Nanobody designs against the enamine deaminase RidA

The target is RidA from Alphaproteobacteria: MAKITRTNPEGISKPFSNYSHVVTAEGAQKLVFCAGQVGADVDGKVLPPDDFDAQAKMVMANLTKALAAGGAKIADVTKITIYICNPHDVPKARGLLQTYFAGAAPASTLCILRGLANPNFLLEIEAIAAV

The starting nanobody, numbered sequentially like the target: QVQLVESGGGLVQAGDSLRVSCAGSGFTSSFDSVGWFRQAPGKEREFVASIFDVGIINYADSVRGRFTISRDNAESMMYLQMNSLKPEDTAVYYCAAWNFSDVDDNGNLGGAYWGQGTQVTVSS

Predicted complex (target, then binder):
Amino acid sequence: MAKITRTNPEGISKPFSNYSHVVTAEGAQKLVFCAGQVGADVDGKVLPPDDFDAQAKMVMANLTKALAAGGAKIADVTKITIYICNPHDVPKARGLLQTYFAGAAPASTLCILRGLANPNFLLEIEAIAAV
Amino acid sequence: QVQLVESGGGLVQAGDSLRVSCAGSGFTSSFDSVGWFRQAPGKEREFVASIFDVGIINYADSVRGRFTISRDNAESMMYLQMNSLKPEDTAVYYCAAWNFSDVDDNGNLGGAYWGQGTQVTVSS
């Protein structure tokens, strides 16, 4: 089982939301790499393109399943990258960090993109976990 | 209107177990997440545990492995089983319900609903 250490070194500004500047995993026996998860159901149907909350909940459900396939849980995530397409969704993306990752702040990147592979995807989240 | 009522607090010895409960209408139909926060005397309220309607569970590092959160949707109840209690677990424990989209960038749960709290005291 990996020993996870989360740090915010002096000389870097405080994180702007619930993330750590550095996450170290020592003695990990397995790394789990999750492809970016999107707001699509098991049949590949994309949730409504005007409903960020519905897509975000689906993304987190899909990410949880992807992690479980590798034997990991949300708490084992060391790094995430959150891709969104609309700057107005930044507060909601930060809410995902504050709630779904409460108690265990991963290293995090949040990017606002011109678009994702399907123009109806409002967000995509990829993750790396260590167990 | 959501009402959250905690119960089950009390005075226990270090190493003991205690279960606190939260009763509330609308848990499953109105909120993404329900959970527990605690506030020790002279300290700020801190996150303890949460459980989402999709089964995701989070714990603060200080309680992971000792505390277990669960919910009973049929009874509109949420529970926190606290094992191996330490004096530093002494606090008022608050039940809360919230949505991910209502939390601000500073971690404030301005859109959350809160119970009145139940006192847990752990003596050595």
């Amino acid at each position: 089982m990996a020993k996870i250490t989360r740090t915010n070194p002096e000389g870097i500004s405080k994180p702007f939301s619930n993330y750590s500047h550095v996450v170290t995993a020592e003695g990990a026996q397995k790394l789990v790499f999750c492809a970016g998860q999107v707001g699509a159901d098991v049949d590949g149907k994309v949730l409504p393109p005007d409903d960020f909350d519905a897509q975000a909940k689906m993304v987190m459900a899909n990410l949880t399943k992807a992690l479980a396939a590798g034997g990991a849980k949300i708490a084992d995530v060391t790094k995430i990258t959150i891709y969104i397409c609309n700057p107005h969704d930044v507060p909601k993306a930060r809410g995902l960090l504050q709630t779904y990752f409460a108690g265990a702040a991963p290293a995090s990147t949040l990017c606002i993109l011109r678009g994702l592979a399907n123009p109806n995807f409002l967000l995509e989240i990829e993750a790396i976990a260590a167990v | 209107q959501v009402q959250l009522v905690e119960s089950g607090g009390g005075l226990v010895q270090a190493g003991d177990s205690l279960r606190v409960s939260c009763a509330g209408s609308g848990f499953t139909s109105s909120f993404d997440s329900v959970g527990w926060f605690r506030q020790a005397p002279g300290k700020e309220r801190e996150f303890v545990a949460s459980i989402f309607d999709v089964g995701i569970i989070n714990y603060a590092d200080s309680v992971r492995g000792r505390f277990t959160i669960s919910r009973d949707n049929a009874e509109s109840m949420m529970y926190l089983q606290m094992n191996s209690l330490k004096p530093e677990d002494t606090a008022v424990y608050y039940c809360a319900a919230w949505n991910f989209s209502d939390v601000d960038d500073n971690g404030n749960l301005g859109g959350a609903y809160w119970g009145q709290g139940t006192q847990v005291t752990v003596s050595s």

All structures and binding outcomes here are computed predictions, not measurements.

Of the starting design and its S50N/N58I/D104F variant, the predicted better binder is the starting design, by far. The binder's Asn58, in CDR2, hydrogen-bonds to the backbone of target Thr99 and Tyr100, which an isoleucine side chain cannot do. Ser50 and Asp104 make little contact. The variant has no reliable pose, so the cause stays uncertain.

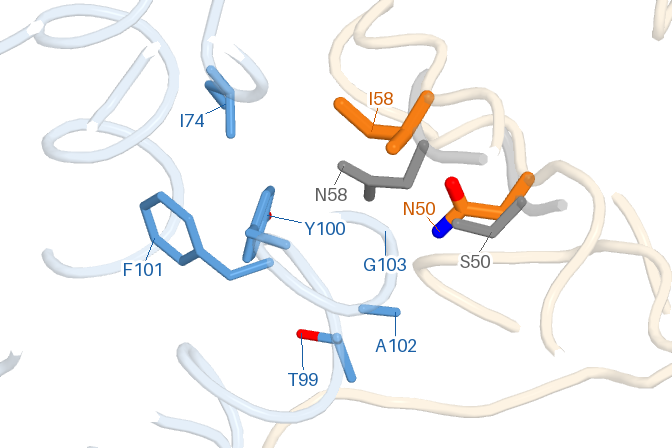
N58I and S50N near target Thr99 and Tyr100, with old side chains gray, new ones orange and target residues blue. Throughout, dashed lines are the polar contacts of just the one model drawn; a bond that most other predictions lack is treated as absent in the text.

The F100I/S101Q variant is dropped, with weaker predicted binding. In CDR3, the binder's Phe100 sits among target Phe52, Ala56, Leu96, Tyr100 and their neighbors, while Ser101 hydrogen-bonds to target Asp53. Isoleucine may fill that pocket poorly, but this variant cannot be placed with confidence either.

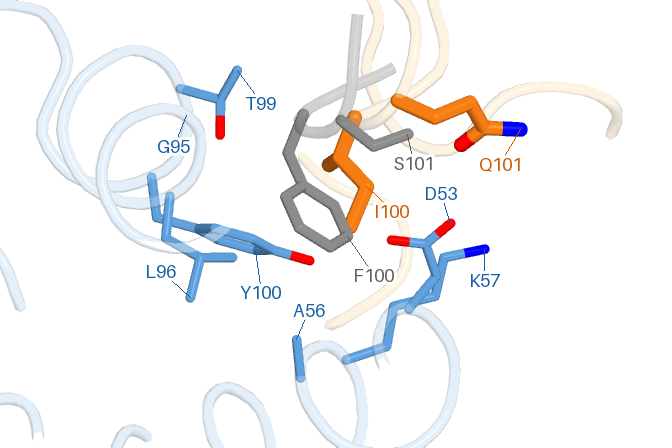
F100I and S101Q with target Asp53, Leu96 and Tyr100.

Predicted affinity after F52G/N58Q is greatly improved, and this becomes the running best. Glutamine reaches further than asparagine, extending the backbone hydrogen bonds along target Thr99 to Gly103. Gly52 gives up the ring's contacts with target Thr99 and Tyr100, but the binder's Val54 now meets Tyr100 and its Trp98 hydrogen-bonds to Thr99. Removing the ring may let CDR2 settle closer, though neither replacement is tested alone.

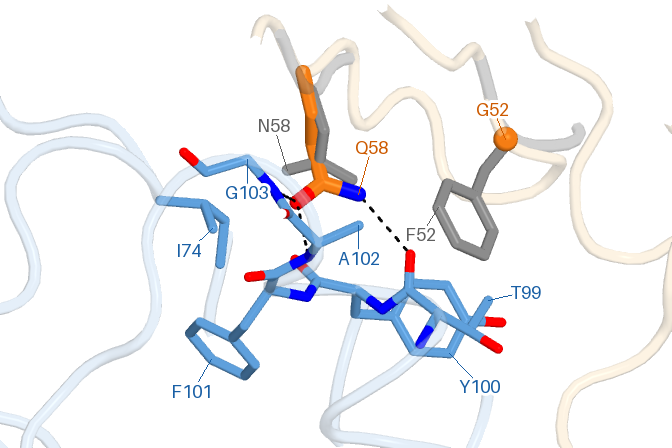
N58Q and F52G with target Thr99 to Gly103.

If tested, I56N/F100T should come out far behind the running best. The binder's Ile56 lies against target Ile74 and Tyr100, and Phe100 fills its pocket. Both hydrophobic contacts are handed to smaller polar side chains, a likely reason that no dependable pose emerges.

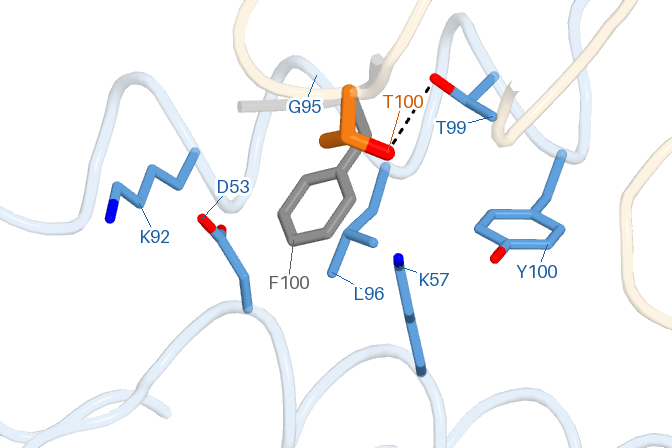
F100T with target Lys92, Leu96 and Tyr100.

Between the running best and Y59L/V103Y, the prediction strongly favors the running best. Binder position 59 only grazes target Gly103 with either side chain. Tyr103 keeps the valine's contact with target Gly95 and adds Gln98. These contacts do not explain the loss.

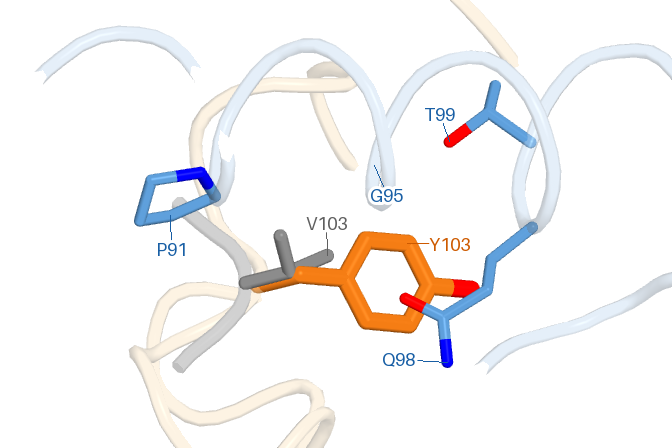
V103Y with target Gly95 and Gln98.

The S33W/F100L variant is predicted to bind worse and is set aside. Trp33, in CDR1, gains contact with target Thr99 and Tyr100, but Leu100 retains only target Phe52 and Gly95 from the pocket. The added bulk apparently does not make up for the missing phenyl ring.

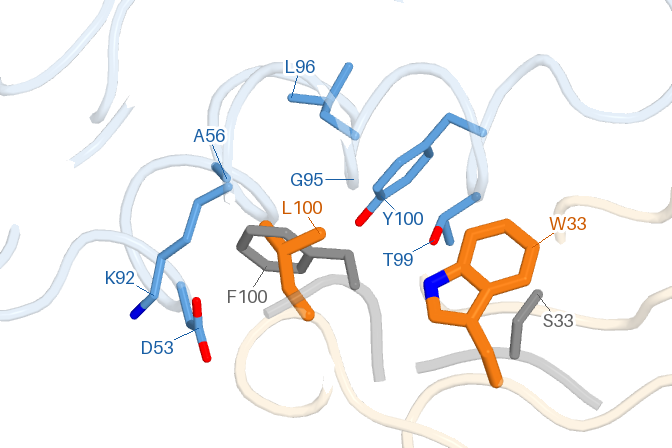
F100L and S33W with target Gly95, Thr99 and Tyr100.

Modelled affinity after F100L/N106G is reduced. Leucine again covers only part of the pocket, this time missing target Phe52, Ala56, Lys92 and Tyr100, and the binder's Ser101 loses its hydrogen bond to target Asp53. Asn106 had little contact to lose, so suspicion falls on the leucine.

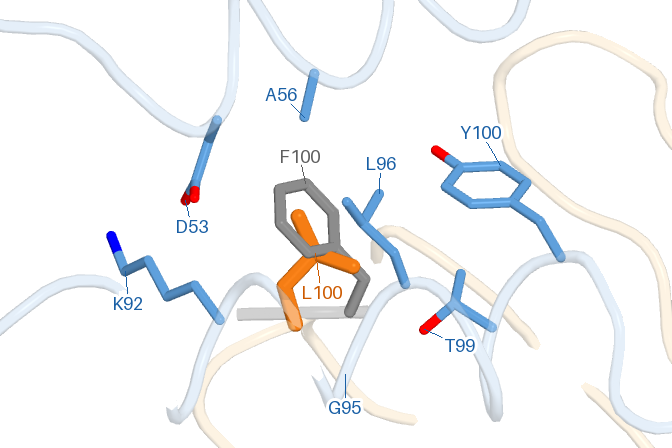
F100L with target Ala56, Leu96 and Tyr100.

Q58G/D104V/N106F is expected to come out about level with the running best, which stays. Gly58 forfeits the glutamine's hydrogen bonds, Val104 finds no lasting contact, and Phe106 settles against target Ser17 and Arg94. Gain and loss may cancel, or Gln58 may matter less than its bonds suggest.

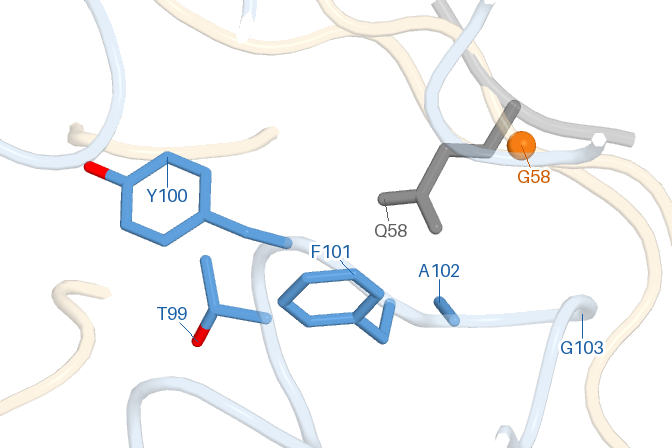
Q58G with target Thr99 to Gly103.

Of the running best and S101N/V103I, the running best is the better predicted binder. Asn101 keeps serine's contacts with target Asp53 and Lys92, and Ile103 adds target Gln98 to Gly95. No contact is visibly lost, leaving the decline unexplained.

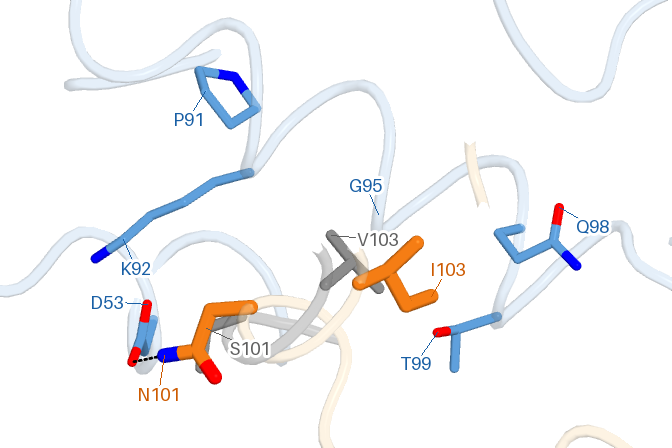
V103I and S101N with target Asp53, Lys92, Gly95 and Gln98.

The D53N/V103I variant is discarded, with poorer computed binding. The binder's Asp53, in CDR2, forms a salt bridge with target Lys57 and a hydrogen bond to target Tyr100, and neutral asparagine keeps neither. The lost charge is a plausible cause, but Ile103, again touching Gly95 and Gln98, may share the blame.

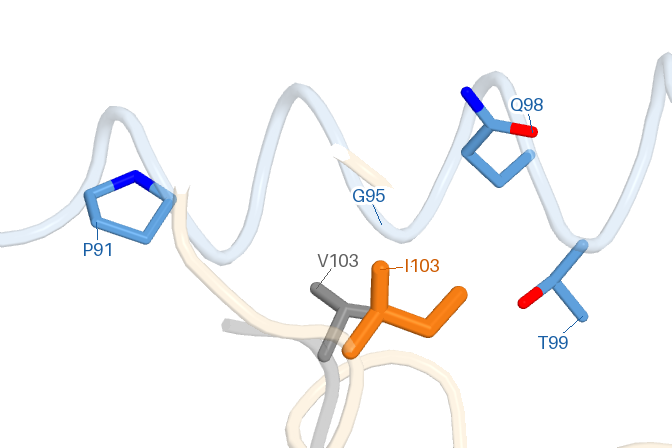
V103I with target Gly95 and Gln98.

Predicted affinity after D104V/L109W is improved, and both replacements are carried forward. Two marginal CDR3 positions now engage the target: Val104 rests on Pro91, a nonpolar ring better suited to valine than to aspartate, and the broad indole of Trp109 reaches Gln98 and Ala102. Their separate shares are unknown.

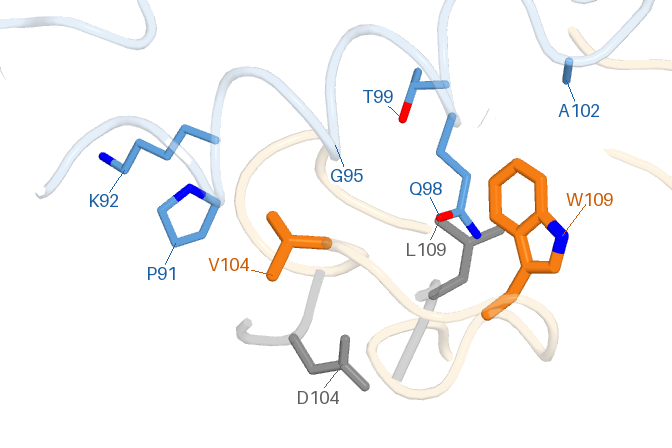
L109W and D104V with target Pro91, Gln98 and Ala102.

V54I/Q58G/N106F should come out ahead in a binding test, and it becomes the running best. Ile54 keeps target Tyr100 and trades Lys57 for the nonpolar Met60 and Ala61. Phe106 lies along the target's Phe16–Asn18 loop. Gly58 again sheds the glutamine's bonds, while new ones join binder Arg64 to the backbone of target Gly103, and the binder backbone at 103 and 105 to target Gln98. Q58G and N106F earlier belonged to a level design, so Ile54 or the presence of Trp109 may make the difference.

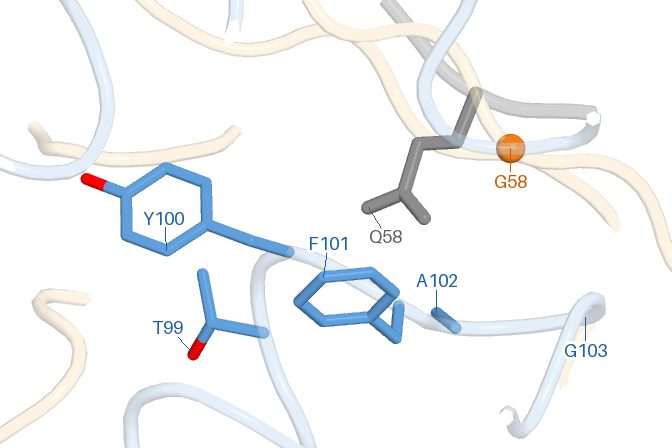
Q58G with target Tyr100, Phe101 and Ala102.

Between the running best and F100T/V103A, the running best is predicted to bind far better. Thr100 hydrogen-bonds to target Thr99 but loses target Phe52, Ala56 and Tyr100, among others. Ala103 preserves the backbone bond to target Gln98, so the underfilled pocket is the likelier cause.

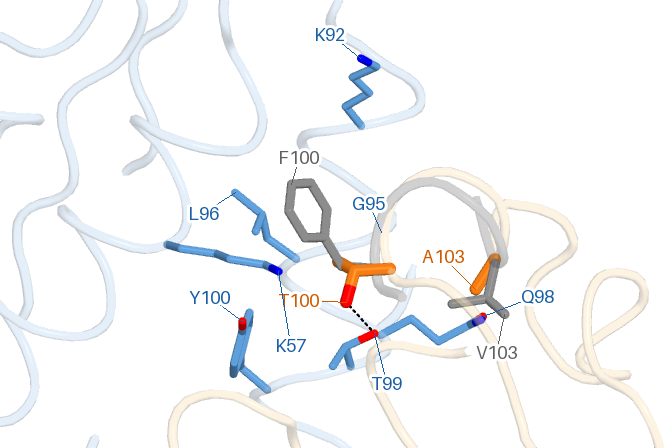
F100T and V103A with target Leu96, Gln98 and Thr99.

The V104D/D105Y variant has weaker modelled binding and is not kept. Asp104 loses target Pro91. Tyr105 reaches target Phe16, Ser17 and Asn18, but the binder's Phe106 loses the latter two, suggesting that the rings compete for one surface.

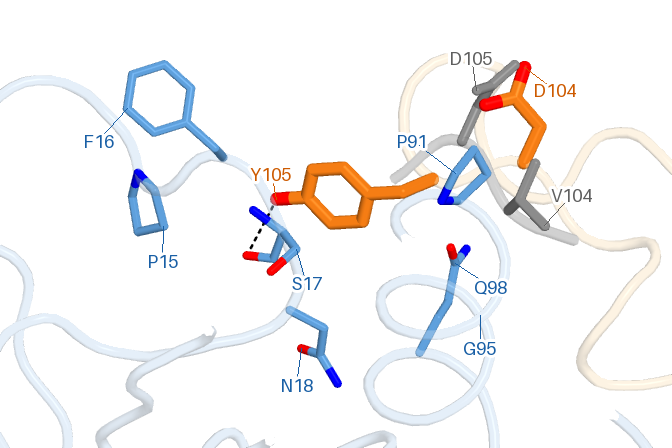
D105Y and V104D with target Phe16 to Asn18 and Pro91.

Computed affinity after F100G/D105L is sharply reduced. Glycine has no side chain to put in the pocket, and Leu105 loses the backbone bond to target Gln98. The nanobody shifts position, and the salt bridge from its Asp32 to target Lys57 breaks, consistent with the loss of an anchor.

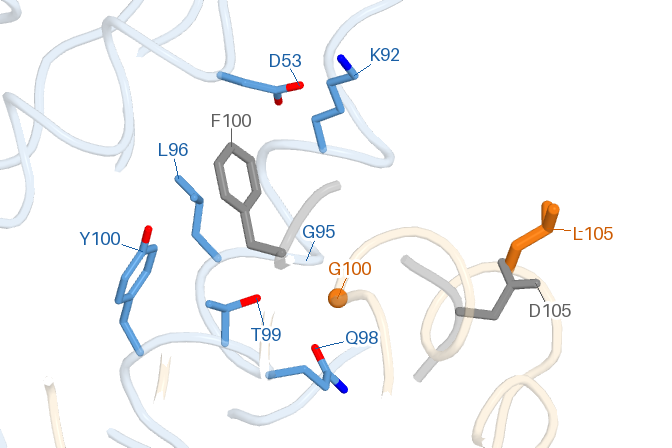
F100G and D105L with target Leu96, Gln98 and Tyr100.

V103T/V104L is expected to finish behind the running best. Thr103 loses the backbone bond to target Gln98, while Leu104 still meets target Pro91. Since that bond comes from the main chain, a small change in loop shape may be responsible.

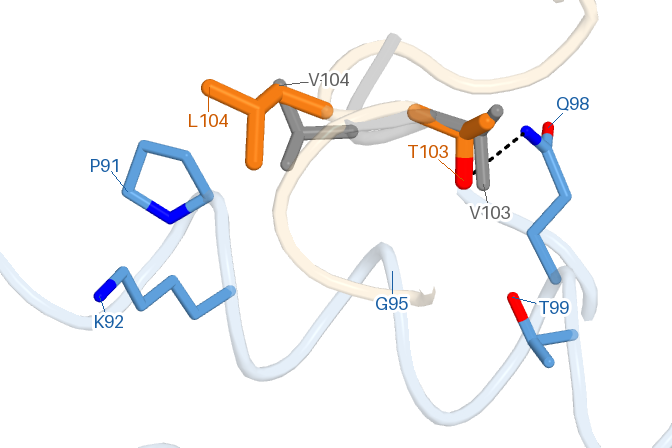
V104L and V103T with target Pro91 and Gln98.

The best design overall carries F52G/V54I/N58G/D104V/N106F/L109W and is predicted to bind far better than the start, with a confidently modelled interface: QVQLVESGGGLVQAGDSLRVSCAGSGFTSSFDSVGWFRQAPGKEREFVASIGDIGIIGYADSVRGRFTISRDNAESMMYLQMNSLKPEDTAVYYCAAWNFSDVVDFGNWGGAYWGQGTQVTVSS

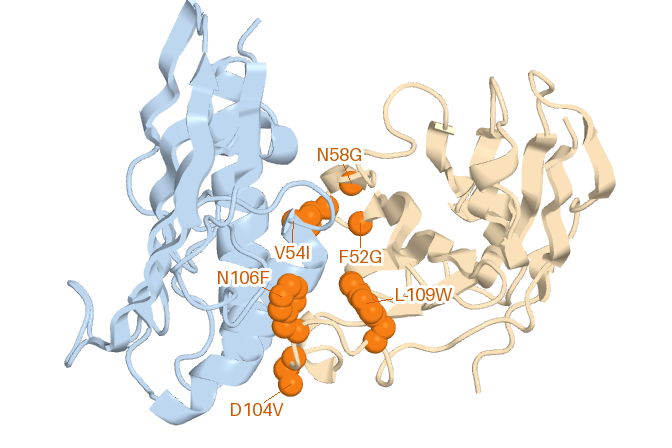
The final complex, with the target pale blue, the binder pale orange and side chains that differ from the start as orange spheres.

The predictions favor phenylalanine at binder position 100, filling the pocket around target Phe52, Ala56, Leu96 and Tyr100. Every design with a smaller residue there fares worse, though each also carries another replacement. In CDR2, they favor glycine at 52 and isoleucines at 54 and 56, which cover target Met60, Ala61, Ile74 and Tyr100. Position 58 can be glutamine or, in the final context, glycine. Aspartates at binder 32 and 53 pair with target Lys57.

In CDR3, the favored arrangement has Ser101 bonded to target Asp53, Val104 on Pro91, Phe106 on the Phe16–Asn18 loop, and both Trp109 and the loop's backbone against Gln98. The predictions argue against shrinking Phe100, making binder 56 or 104 polar, neutralizing binder Asp53, adding a second ring at 105, or replacing Val103, where extra contacts never come with better computed binding.